# Designing a minibinder against uridine kinase

The target is uridine kinase from Eubacteriales.

Target sequence: MESLEALLELLTPLARLGRPALAAIDGRCGSGKSTLAGLAAHRLGCPLFHMDDFFLPPALRTQERYAAPGGNVHYERVEAELLRPLRETGAACFRPFDCRSMDFSAPIRAELTGLALVEGSYALHPALRGWYDRAVFLTCSPGEQRLRLLAREGPKRLPAFLERWIPLEEAYFQSTGLPGGCDLVLDTTP

Starting binder sequence: MKKYKMKITKEQFERLLSLLRDRIKEGHVDSDGKTVVKIAVDGKVRERLIYDKKTGELTVEEL

All structures and binding outcomes here are computed predictions, not laboratory measurements.

## Variant 1

Q: What do the binder substitutions M6F and R15D do?

A: Predicted binding is greatly reduced. In the starting design, Met6 on strand 1 rests against target Arg146, while Arg15 on helix 1 touches target Leu147 and forms a salt bridge with Glu144. The variant cannot be placed reliably. Aspartate would plausibly repel Glu144, though either substitution could be responsible.

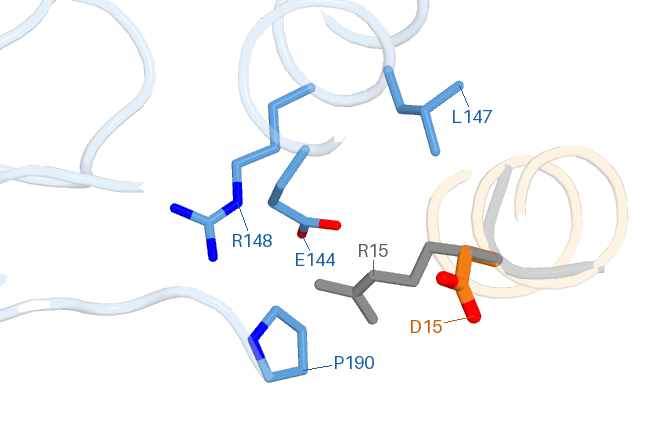
R15D overlaid on the earlier pose, with the old side chain gray, the new one orange, and target Glu144, Leu147 and Arg148 blue. The close-ups each come from a single predicted structure, whose polar contacts are dashed; some don't hold up in repeat predictions, and the text doesn't count them.

## Variant 2

Q: How do Q12K and R15L, both on helix 1, fare?

A: They are predicted to be very damaging. Gln12 and Arg15 both lie against target Leu147 beforehand, and no dependable binding arrangement emerges afterward. Leucine is hydrophobic but cannot form a salt bridge, which may explain part of the loss.

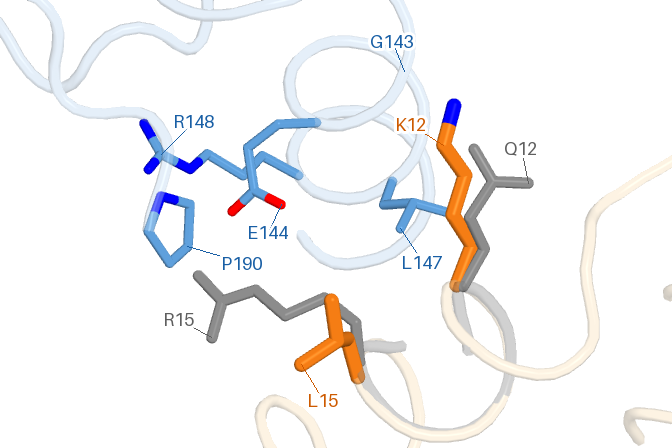
R15L and Q12K overlaid on the earlier pose, near target Glu144, Leu147 and Arg148.

## Variant 3

Q: What follows from the strand substitutions M6Q, E47M and E62Q?

A: The variant is inferior by the score. Positions 6 and 47 keep their respective target partners, Arg146 and Pro155, and Gln62 meets Pro155 more fully than glutamate does. Binder Tyr4 gains target Leu162, but both it and binder Met1 lose target Pro159, perhaps outweighing the gains.

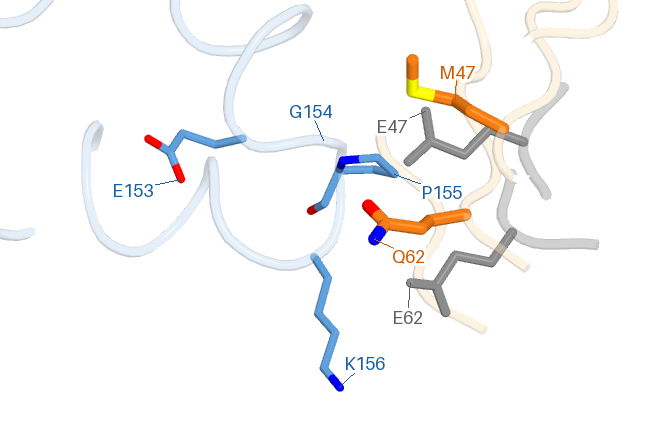
E62Q and E47M beside target Pro155 and Lys156.

## Variant 4

Q: What happens with Q12D and L19Y on helix 1?

A: Predicted binding is sharply reduced. Asp12 still touches target Leu147. Leu19 lies against target Leu147 and Arg148, whereas Tyr19 leaves Leu147 and hydrogen-bonds to Glu144. The new polar bond may be a poor trade for hydrophobic packing.

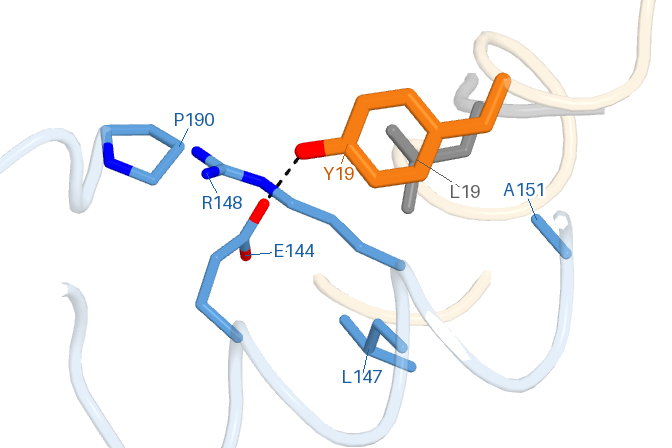
L19Y among target Glu144, Leu147 and Arg148.

## Variant 5

Q: How does L19I fare alongside E62K?

A: The pair is far inferior by the score. Ile19 keeps leucine's target partners, and Lys62 on strand 5 settles against target Pro155. Elsewhere, binder Val60 loses target Leu150, and binder Met1 loses target Pro159. These losses, or a positive charge near target Lys156, could be the cost.

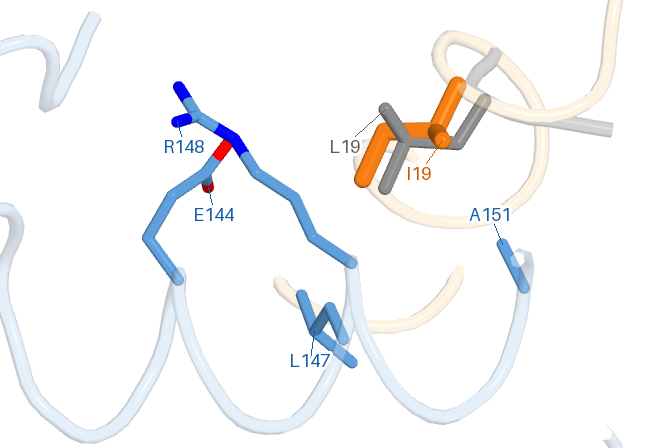
L19I beside target Leu147, Arg148 and Ala151.

## Variant 6

Q: What is the effect of L20I, E47D and E62N?

A: The combination is predicted to be strongly damaging. Ile20 still meets target Ala151, Asp47 still meets target Pro155, and position 62 remains peripheral. Binder Tyr4 loses target Pro155, but otherwise the contacts do little to explain so large a drop.

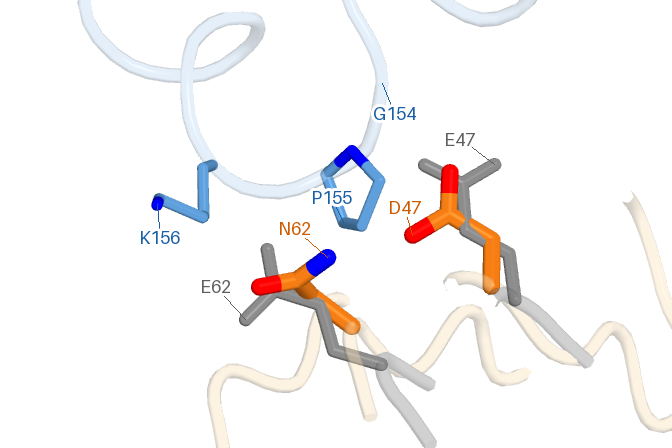
E47D and E62N near target Gly154, Pro155 and Lys156.

## Variant 7

Q: What comes of Y4W on strand 1 and V60I on strand 5?

A: Predicted binding is improved, and this becomes the working design. Tyr4 touches target Pro155, Leu158 and Pro159, whereas Trp4 lies against Pro155 and Lys156. Ile60 retains valine's target partners, Leu150 and Pro155. Binder Met6 also gains target Leu150, and binder Leu19 gains target Ala151.

A broad aromatic ring suits proline, and isoleucine adds a little hydrophobic bulk, so either may help. The gain comes even though binder Lys2 now sits near the like charge of target Lys156.

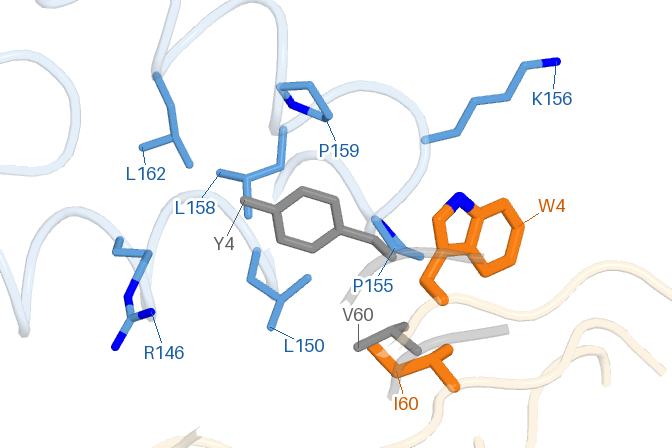
Y4W and V60I with target Leu150, Pro155, Lys156, Leu158 and Pro159.

## Variant 8

Q: How does the working design respond to L20F and R23E?

A: Its predicted binding is greatly reduced. Phe20 touches target Ala151, as leucine does. Arg23, in a binder loop, hydrogen-bonds to the Ala151 backbone, but Glu23 makes no lasting contact, and the binder shifts position. The lost bond and the bulkier ring are both plausible causes.

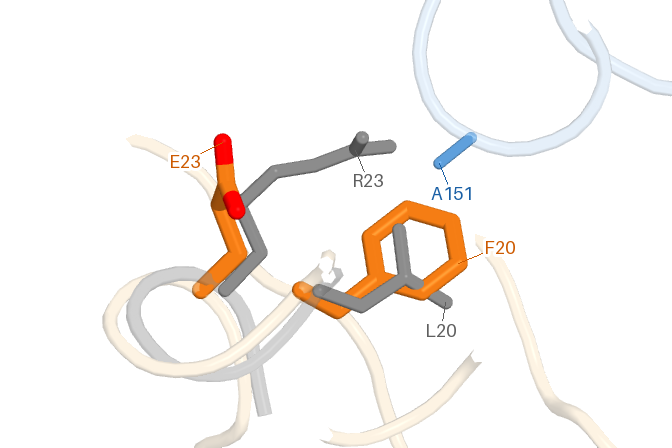
L20F and R23E beside target Ala151.

## Variant 9

Q: What do L16I, L58F and the reversion I60V do together?

A: They are predicted to be severely damaging. In the working design, Leu16 on helix 1 and Ile60 both press against target Leu150, while Leu58 on strand 5 grazes it. The variant has no reliable placement, so disrupted packing around Leu150 is only an inference.

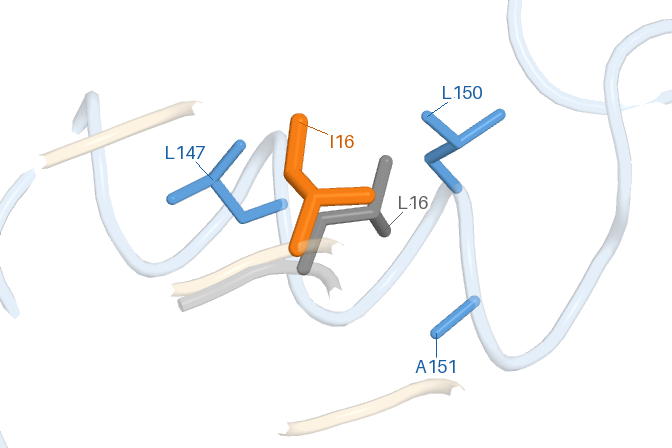
L16I with target Leu147, Leu150 and Ala151.

## Variant 10

Q: What happens when K2D accompanies W4Q?

A: Predicted binding is reduced. Asp2, in the binder's opening loop, replaces the like-charge pairing with a salt bridge to target Lys156. Gln4 keeps target Pro155 but loses Lys156. Giving up the aromatic surface probably costs more than the bridge returns.

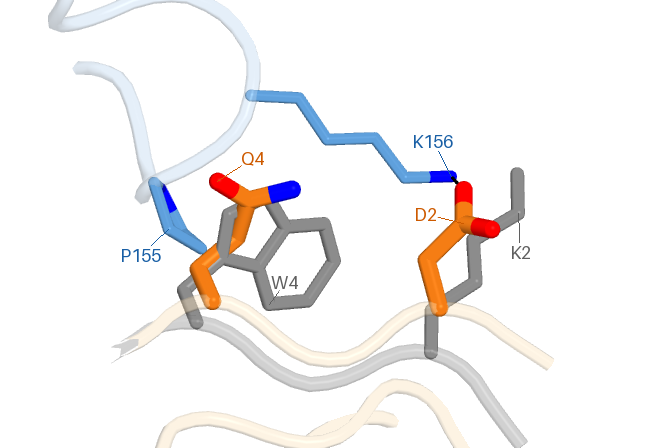
W4Q and K2D beside target Pro155 and Lys156.

## Variant 11

Q: What is the result of K2E with Q12E?

A: The variant is superior by the score, and both substitutions are carried forward. Glu2 forms a salt bridge with target Lys156, this time with binder Trp4 in place. Glu12 touches target Leu147 just as glutamine does. Turning repulsion into attraction is the likelier explanation, though neither substitution is tested alone.

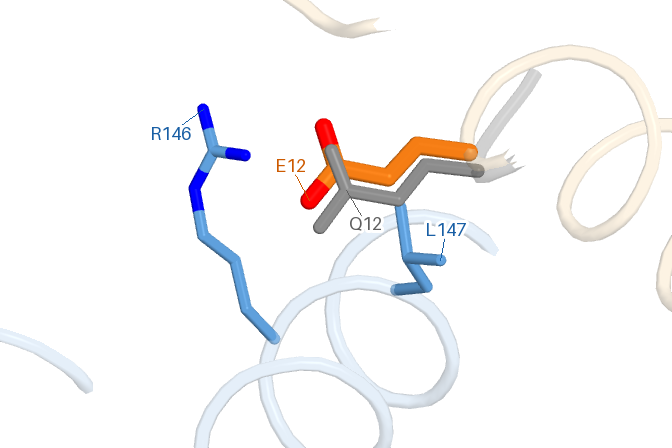
Q12E near target Arg146 and Leu147.

## Variant 12

Q: How do R15V and L19V affect the design?

A: They leave it far inferior by the score. Arg15 and Leu19 together cover target Glu144, Leu147, Arg148 and Ala151, and without them the binder's placement is uncertain. Valine is short, uncharged and less suited to helices, any of which could matter.

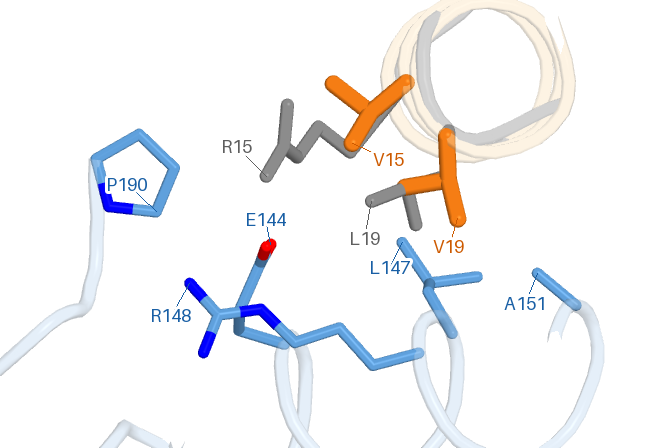
R15V and L19V overlaid on the earlier pose, near target Glu144, Leu147, Arg148 and Ala151.

## Variant 13

Q: What about E12D and L16V on helix 1?

A: Predicted binding is steeply reduced. Asp12 keeps target Leu147, but Val16 touches that residue instead of Leu150 and Ala151. Binder Ile60 also loses target Leu150, suggesting that this hydrophobic side chain needs to stay covered.

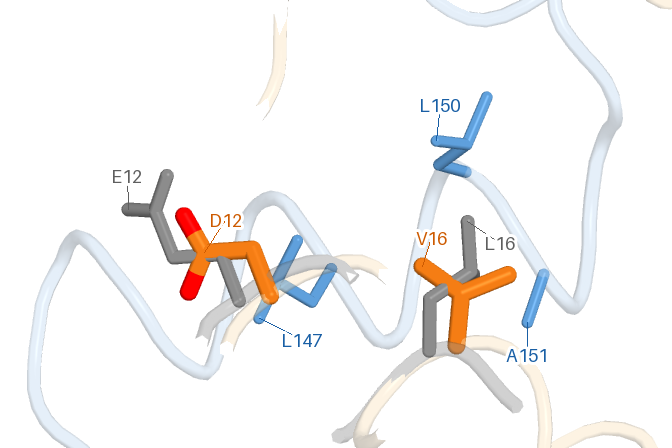
L16V and E12D with target Leu147, Leu150 and Ala151.

## Variant 14

Q: What does L19I do when joined by K44E and L49Y on strand 4?

A: The set is predicted to be advantageous and enters the working design. Ile19 keeps target Leu147 and Arg148 but gives up Ala151. Position 44 makes no lasting contact before or after, and Tyr49 newly brushes target Leu150. These contacts do not clearly explain the gain. Since L19I also appears in the much poorer variant 5, the surrounding substitutions seem to matter.

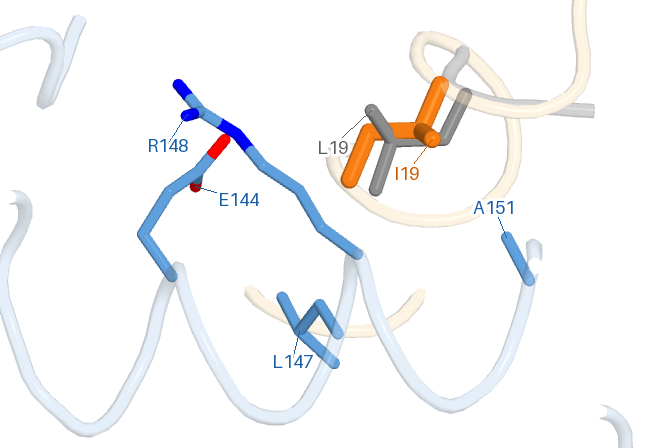
L19I near target Leu147, Arg148 and Ala151.

## Variant 15

Q: What follows from R15S and I60W?

A: The pair is predicted to be highly damaging. Ser15 only grazes target Glu144 and Leu147, losing arginine's salt bridge and its contact with target Pro190. Trp60 keeps target Pro155 but trades Leu150 for Lys156. Either substitution could account for the decline.

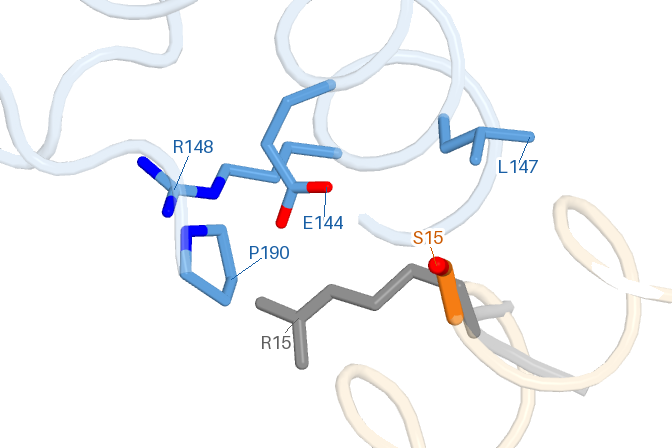
R15S with target Glu144, Leu147, Arg148 and Pro190.

## The final design

Variant 14 is the best overall, carrying K2E, Y4W, Q12E, L19I, K44E, L49Y and V60I. Its predicted binding is greatly improved over the start, and its interface is modelled with confidence.

Final binder sequence: MEKWKMKITKEEFERLLSILRDRIKEGHVDSDGKTVVKIAVDGEVRERYIYDKKTGELTIEEL

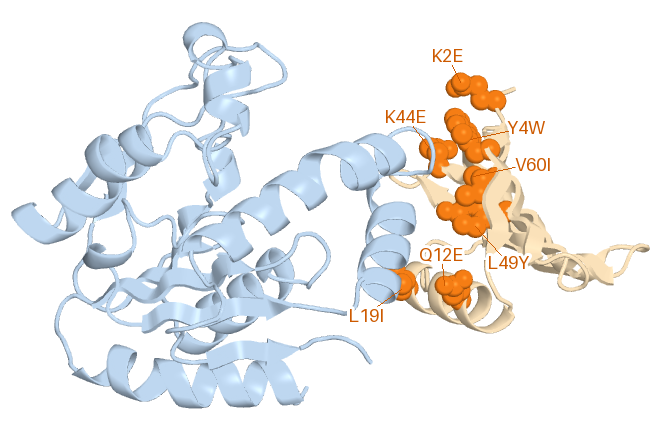
The final complex, with the target pale blue, the binder pale orange, and side chains that differ from the start as orange spheres.

## What this target wants from a binder

The predictions favor hydrophobic cover for the target's helical Leu147, Leu150 and Ala151, supplied by binder Met6, Leu16, Ile19, Leu20 and Ile60. At the target's Pro155 and Lys156 loop, they favor tryptophan at binder position 4. Glutamates at binder positions 2 and 12 are favored as a pair, although the Glu2 salt bridge is not among the final design's main contacts.

Two binder arginines supply polar anchors: Arg15 pairs with target Glu144, and Arg23 hydrogen-bonds to the backbone of target Ala151. Every variant replacing either fares far worse, though always alongside another substitution.

The predictions argue against removing those arginines, losing the aromatic ring at binder position 4, or uncovering target Leu150. They also disfavor binders with valine or isoleucine at position 16, tyrosine or valine at 19, isoleucine or phenylalanine at 20, or aspartate at 12, though each is seen only in combination.